The target is an archaeal peptidyl-tRNA hydrolase: MRWATSWSCFGRAHSCYGCCSQWTCPTPRPSQESRPMSSSSDSATLAVLVRQDLGMSAGKIAAQTAHAAVACSLKARKEASALFARWRSEHGRIVVLGVEDLEALEVHLEDAQAHRLVHHAVSDAGRTEVAPGTVTVLGIGPAPSSVLEVLVGRLEAL

The starting binder is a nanobody, numbered sequentially along its chain: QVQLQESGGGLVQPGGSLRLSCAASGRIFNVTGGSWFRQAPGKEREFVAVAQELLGSTFYADSVQGRFTVSRDDAKNTVYLQMNSLKPEDTAVYYCAIRILKRSGGVKRYWGQGTQVTVSS

Folding the sequences together gives this model.
Amino acid sequence: MRWATSWSCFGRAHSCYGCCSQWTCPTPRPSQESRPMSSSSDSATLAVLVRQDLGMSAGKIAAQTAHAAVACSLKARKEASALFARWRSEHGRIVVLGVEDLEALEVHLEDAQAHRLVHHAVSDAGRTEVAPGTVTVLGIGPAPSSVLEVLVGRLEAL
Amino acid sequence: QVQLQESGGGLVQPGGSLRLSCAASGRIFNVTGGSWFRQAPGKEREFVAVAQELLGSTFYADSVQGRFTVSRDDAKNTVYLQMNSLKPEDTAVYYCAIRILKRSGGVKRYWGQGTQVTVSS
Repeated sequence: MRWATSWSCFGRAHSCYGCCSQWTCPTPRPSQESRPMSSSSDSATLAVLVRQDLGMSAGKIAAQTAHAAVACSLKARKEASALFARWRSEHGRIVVLGVEDLEALEVHLEDAQAHRLVHHAVSDAGRTEVAPGTVTVLGIGPAPSSVLEVLVGRLEAL
Repeated sequence: QVQLQESGGGLVQPGGSLRLSCAASGRIFNVTGGSWFRQAPGKEREFVAVAQELLGSTFYADSVQGRFTVSRDDAKNTVYLQMNSLKPEDTAVYYCAIRILKRSGGVKRYWGQGTQVTVSS
């Protein structure tokens, strides 16, 4: 890898749908395997990335996060039904993470698109100090938790 | 300090092809992807394509899907955009962007200076 990266220093990123090296082996190895890197566990998470530069109140963050979670859940039920069903069976895990600004949020949107993950960007109606149509949060998922750990796992939990 | 140099722009007839290059130099570490954007006169900068390194994938805007191909040459620290079947609406300044993972856990984009592509009969 010429473009050096440290994103794999802790966990191993597994690519999207398809037979990757270890993550998508058709037959799970009988013993030992898949302990810390739960790629074969297929747990699912919905991440919501919140712009911290907007200074939103806790109540507004909660409302915007709820909008993202509802939109992502509805999209996943329609577009990724198996993954949605797994997420629901695992009690609908949601993590809320901070991003610095719109540019950082856009990078994660591009990652979600590149990996064909369900996503939804929420805009504020513009009744406050922010301009109408301001993107406030980005929901990504439900998606395989191992994929999200690679893409957003270093962000600060809120 | 990351420095990006785009090249390969120019004037081409509709249906023609161009290959853009984006050579990166400087502190090139923790790179998580390379991408291309474009900006036509009077319009906002728009996404064109990305080669994402974290999970090894590519993605294209709908307007260029099937005509453009993004690729990398890691030995040369260069990202390419092959543009085929060019249309007048592809006329724009094309920007390369490189994404670097920060210690804080965020990702920062660094932008090149841009190269003009003009598709005109």

All structures and outcomes here are computed, and none has been tested experimentally.

## Mutant 1: position 109

Tyrosine in place of the binder's Arg109, in CDR3, is predicted to be very harmful. The arginine lies against the target's Val107 and forms salt bridges with Glu103, Glu106 and Glu110 on the same helix. With tyrosine, the nanobody cannot be placed reliably, probably because a neutral ring cannot complement that acidic cluster.

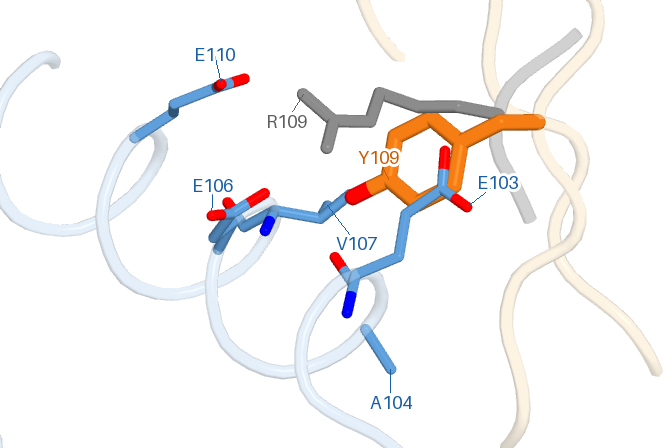
Tyrosine replacing Arg109, overlaid on the earlier pose near target Glu103, Glu106 and Glu110, with the old side chain gray, the new one orange and target residues blue. The close-ups each come from a single predicted structure, whose polar contacts are dashed; the description keeps to bonds found in a majority of the models.

## Mutant 2: position 59

Tyrosine in place of Phe59, in CDR2, is computed to be favorable, and this mutant becomes the incumbent. Phenylalanine rests on the target's Ala114; tyrosine keeps that contact and adds Gln113 as the binder resettles. A ring with a polar tip may suit this partly polar end of the helix.

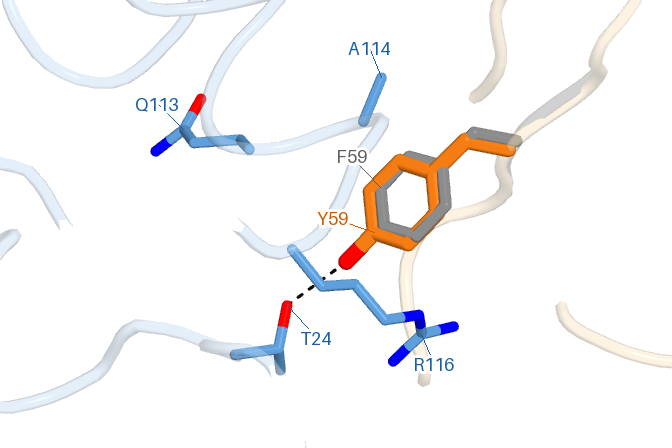
Tyrosine replacing Phe59 beside target Gln113 and Ala114, with the old binder overlaid on the new pose.

## Mutant 3: positions 55 and 107

With valine in place of Leu55 in CDR2 and threonine in place of the binder's Val107 in CDR3, predicted affinity is much lower. Leu55 nestles against the target's His115, Val150 and Leu151, while the binder's Val107 meets the target's own Val107. No dependable complex emerges. Shortening one hydrophobic side chain or making the other polar could each be responsible.

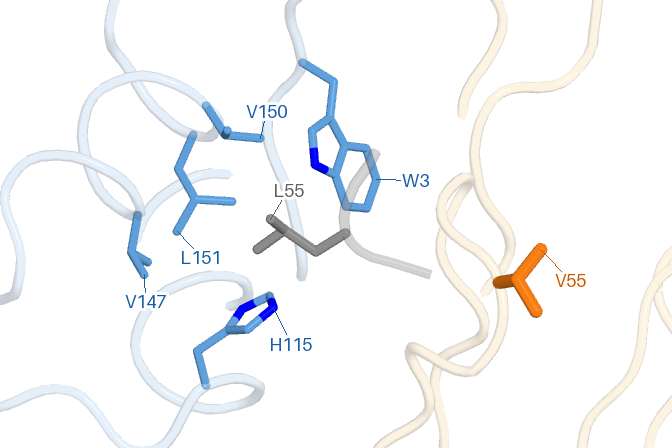
Valine replacing Leu55, overlaid on the earlier pose near target His115, Val150 and Leu151.

## Mutant 4: position 52

Serine in place of Gln52, in CDR2, is predicted to be harmful. In the incumbent, glutamine leans on the target's His115. Serine, presumably too short to span the gap, finds no lasting partner, and the binder moves.

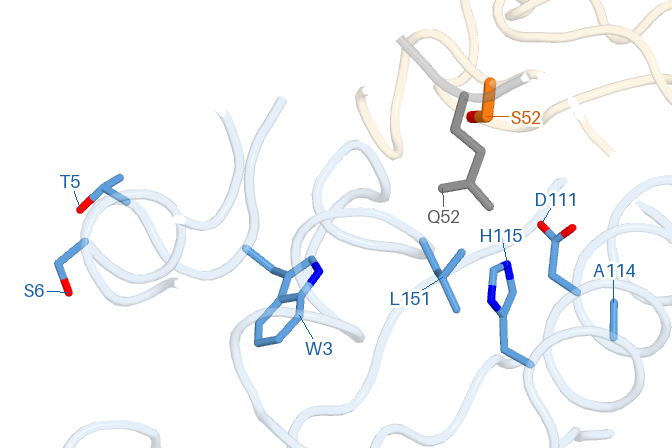
Serine replacing Gln52, with target Asp111, Ala114 and His115.

## Mutant 5: positions 32 and 105

Methionine in place of Thr32 in CDR1, together with lysine in place of Gly105 in CDR3, is computed to be strongly unfavorable. Thr32 has no consistent contact, and Gly105 only grazes the target's Arg154 and Leu155. The mutant's placement is uncertain. Lysine might crowd the loop or repel Arg154, but methionine's part cannot be separated out.

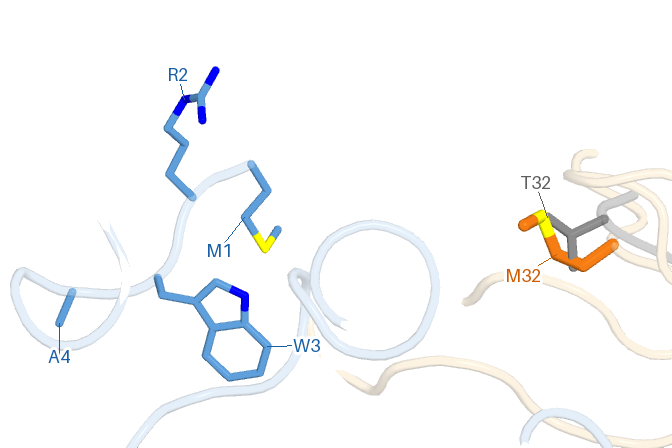
Methionine replacing Thr32, near target Met1, Arg2 and Trp3.

## Mutant 6: position 101

Predicted affinity is lower with alanine in place of Leu101, in CDR3. Leucine lies against the target's Arg154, which alanine hardly reaches. The binder also shifts, separating its Gln52 from target His115 and its Leu55 from target Leu151. Leucine's bulk therefore seems to help hold CDR2 in position too.

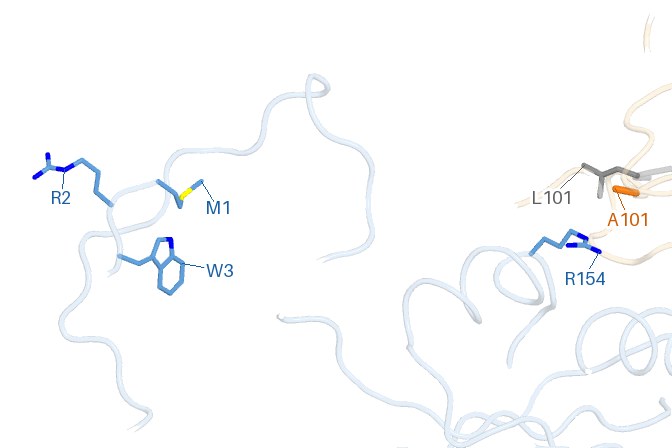
Alanine replacing Leu101, near target Arg154 and Trp3.

## Mutant 7: position 54

Isoleucine in place of Leu54, in CDR2, is predicted to be very harmful. Leucine contacts Val150 on a second target helix, whereas its isomer yields no trustworthy binding mode. Since both are hydrophobic, shape is the likely issue: isoleucine branches closer to the backbone and may fit this loop poorly.

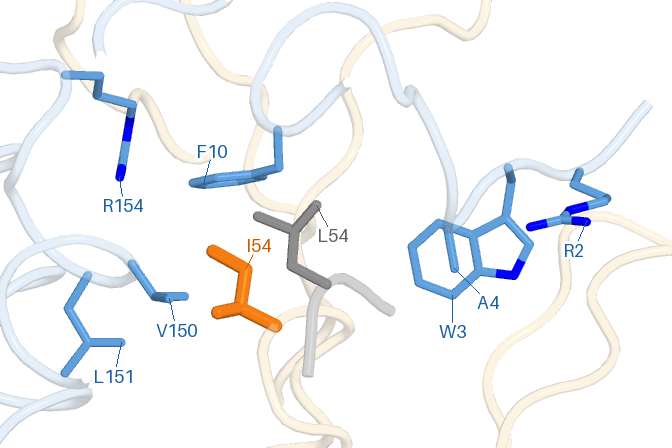
Isoleucine replacing Leu54, near target Val150, Leu151 and Arg154.

## Mutant 8: positions 54 and 109

Glutamate in place of Leu54 and asparagine in place of Arg109 make predicted affinity far lower. The modelled complex is too uncertain to show new contacts. One mutation puts a charge where leucine meets the target's Val150, and the other removes the charge facing its glutamates. Either could suffice.

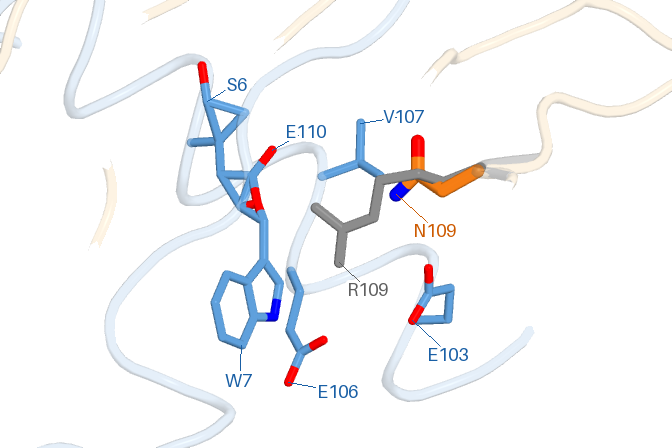
Asparagine replacing Arg109, overlaid on the earlier pose near target Glu103, Glu106 and Glu110.

## Mutant 9: positions 31 and 53

Threonine in place of Val31 in CDR1, with tryptophan in place of Glu53 in CDR2, is predicted to be helpful, and both enter the incumbent. Neither new residue holds a contact, and of the old pair only Glu53 brushes the target, at Trp3. As the binder reorients, its Ser57 takes over from Gln52 against target His115. The benefit may be indirect, and cannot be assigned to either mutation.

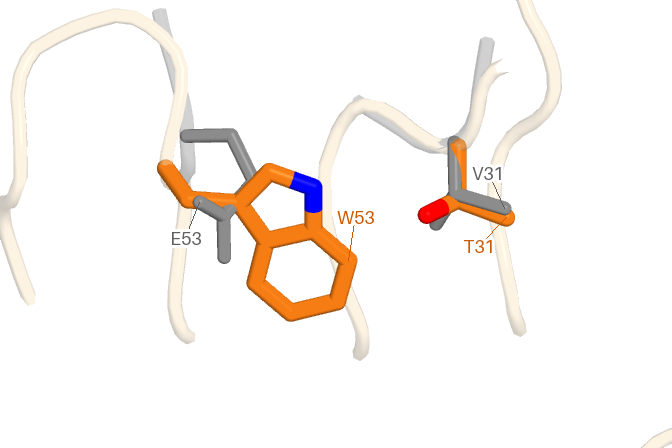
Tryptophan replacing Glu53 and threonine replacing Val31, with the old binder overlaid on the new pose and no target residue close enough to draw.

## Mutant 10: position 109

Histidine in place of Arg109 is computed to be highly unfavorable. Shorter and mostly neutral, it trades the arginine's salt bridges and its contact with target Val107 for packing and hydrogen bonding with Glu103 alone. The binder moves, breaking the links from its Lys102 to target Glu100 and from its Trp111 to target Glu103. New hydrogen bonds from binder Ser104 and Gly105 to Glu100 apparently cannot compensate.

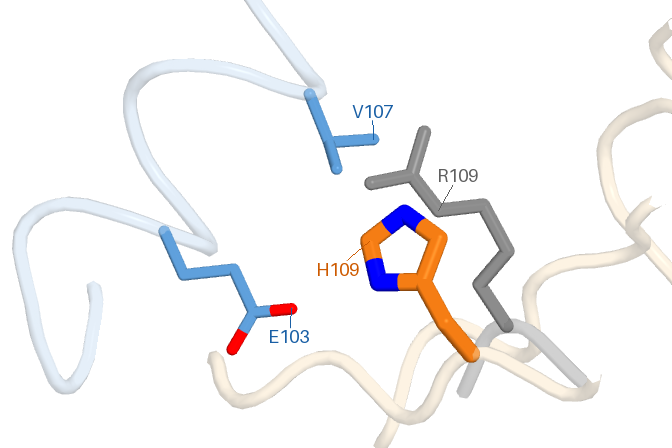
Histidine replacing Arg109 beside target Glu103 and Val107, with the old binder overlaid on the new pose.

## Mutant 11: position 30

Glycine in place of Asn30, in CDR1, is predicted to be harmless but no improvement, so the incumbent stands. Neither residue engages the target. The binder adjusts and its Ser35 gains a hydrogen bond to target Glu110, without a net benefit.

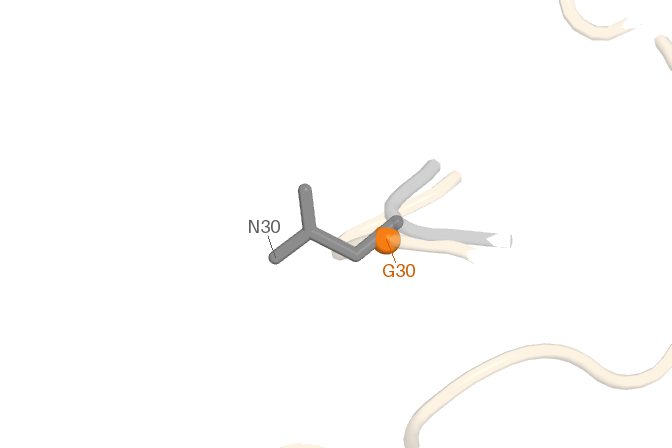
Glycine replacing Asn30, with no target residue close enough to draw.

## Mutant 12: positions 105 and 109

For tyrosine in place of both Gly105 and Arg109, predicted affinity is much lower. A large ring replaces the glycine skirting target Arg154 and Leu155, the charge facing the glutamates disappears, and no credible docking remains. Tyrosine at 109 is damaging alone in mutant 1, so this says little about position 105.

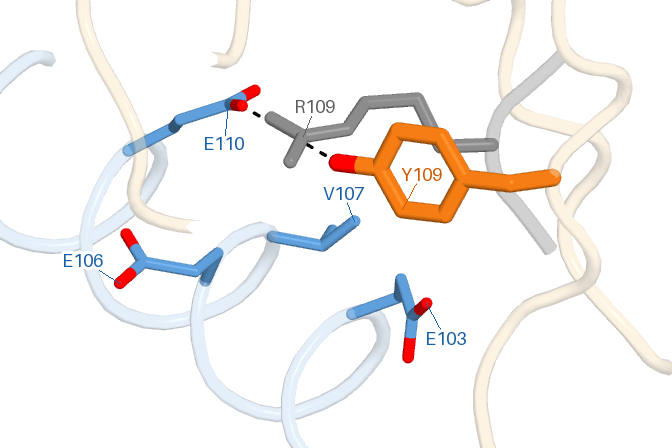
Tyrosine replacing Arg109, near target Glu103, Glu106, Val107 and Glu110.

## Mutant 13: position 99

With asparagine in place of Arg99, in CDR3, predicted affinity is higher, and this becomes the incumbent. The arginine forms salt bridges with target Glu110 and Asp111, and both touches target Val107 and hydrogen-bonds to its backbone. Asparagine keeps only the packing against that valine, and binder Arg109 loses its salt bridges to Glu103 and Glu106.

In exchange, the binder's Ser35, Phe47 and Val50 close around target Glu110. Removing the long arginine plausibly lets this face of the nanobody sit closer, which may be worth more than the lost ion pairs.

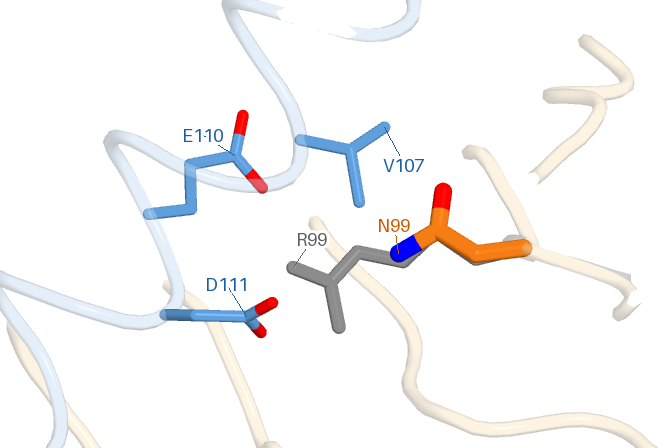
Asparagine replacing Arg99, beside target Val107, Glu110 and Asp111.

## Mutant 14: position 56

Aspartate in place of Gly56, in CDR2, leaves predicted affinity about the same and is not kept. Neither residue has a stable partner on the target. Nearby, binder Gln52 exchanges the hydrogen bond it now makes to target His115 for contact with Leu151, seemingly an even trade.

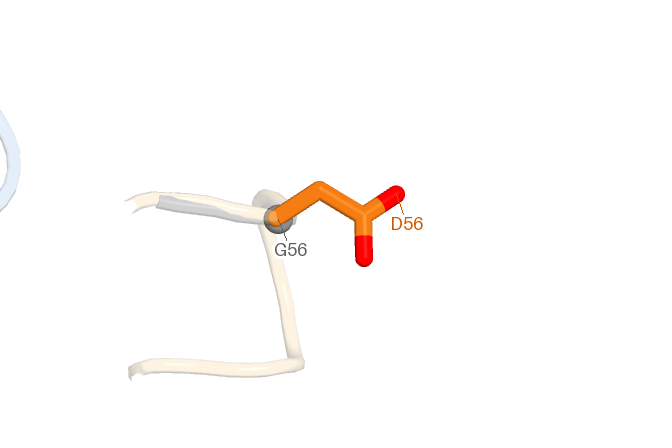
Aspartate replacing Gly56, with the old binder overlaid on the new pose and no target residue close enough to draw.

## Mutant 15: position 28

Threonine in place of Ile28, in CDR1, is computed to be neutral, and the incumbent stays. The binder moves, but this position makes no persistent contact before or after, which probably explains why a more polar side chain is tolerated.

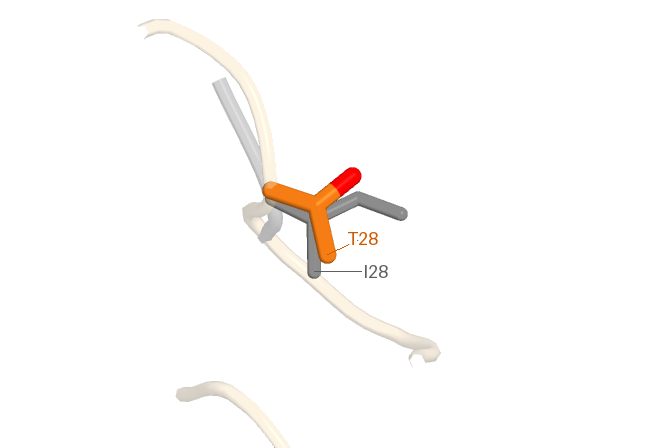
Threonine replacing Ile28, with the old binder overlaid on the new pose and no target residue close enough to draw.

## Mutant 16: positions 30 and 59

Glycine in place of Asn30, combined with phenylalanine in place of Tyr59, is predicted to be harmful. Position 30 remains unengaged and phenylalanine still touches target Gln113 and Ala114, but the binder shifts and its Val107 leaves target Ala104. Mutants 2 and 11 point to the missing hydroxyl as the likelier cause, although the local contacts do not show why.

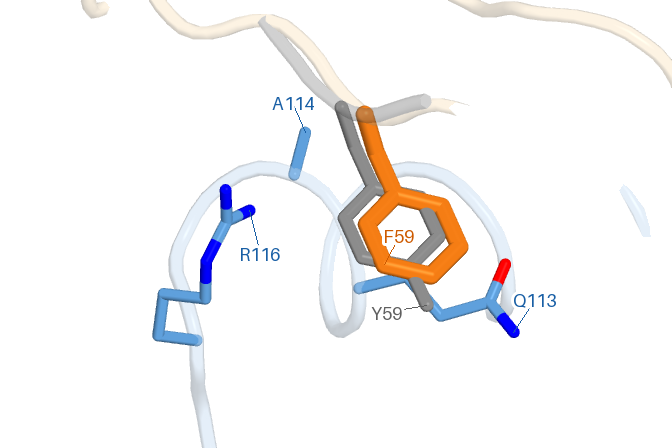
Phenylalanine replacing Tyr59, beside target Gln113, Ala114 and Arg116.

## Mutant 17: positions 58 and 99

Predicted affinity is essentially unchanged by serine in place of Thr58 in CDR2 and glutamine in place of Asn99, and neither is kept. The hydrogen bond from position 58 to target Arg116 uses the binder's backbone, so it survives. Glutamine meets target Val107 as asparagine does, and binder Gln52 adds a contact with target Leu151.

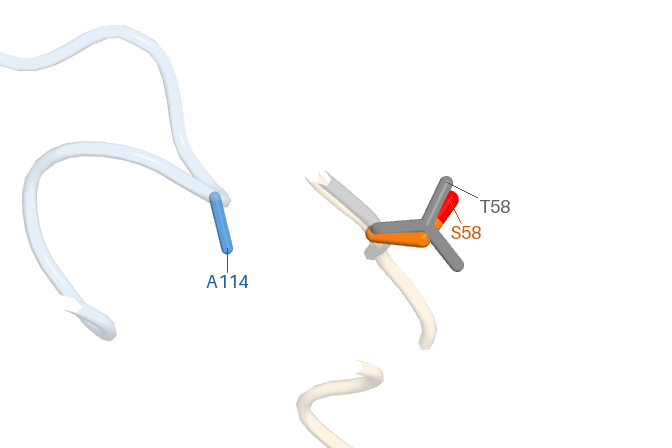
Serine replacing Thr58, near target Ala114.

## What the predictions favor

The best design is mutant 13, carrying Thr31, Trp53, Tyr59 and Asn99. Its interface is modelled with confidence, and its predicted affinity is far higher than that of the starting nanobody.

Its sequence is: QVQLQESGGGLVQPGGSLRLSCAASGRIFNTTGGSWFRQAPGKEREFVAVAQWLLGSTYYADSVQGRFTVSRDDAKNTVYLQMNSLKPEDTAVYYCAINILKRSGGVKRYWGQGTQVTVSS

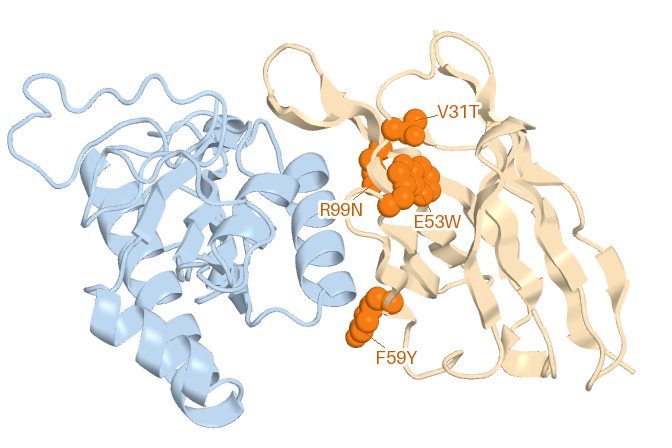
The final complex, with the target pale blue, the binder pale orange and side chains that differ from the start as orange spheres.

Along the target's acidic helix, the predictions favor arginine at binder position 109, paired with Glu110 and lying across Glu103 and Val107. Binder Lys102 and Trp111, neither of them varied, engage target Glu100 and Glu103. More positive charge is not always better: position 99 prefers a neutral amide to arginine, apparently letting the binder close in on Glu110. At the helix's end, tyrosine at binder position 59 suits target Gln113 and Ala114, and glutamine at 52 reaches His115.

Around the target's Val150, Leu151 and Arg154, the predictions favor leucines at binder positions 54 and 101, and probably 55. They argue against replacing Arg109, shortening Gln52 or Leu101, and even swapping Leu54 for isoleucine. The binder's Val107 and Gly105 are prudent to retain, though neither is tested alone, while its positions 28, 30 and 56 tolerate the substitutions tried.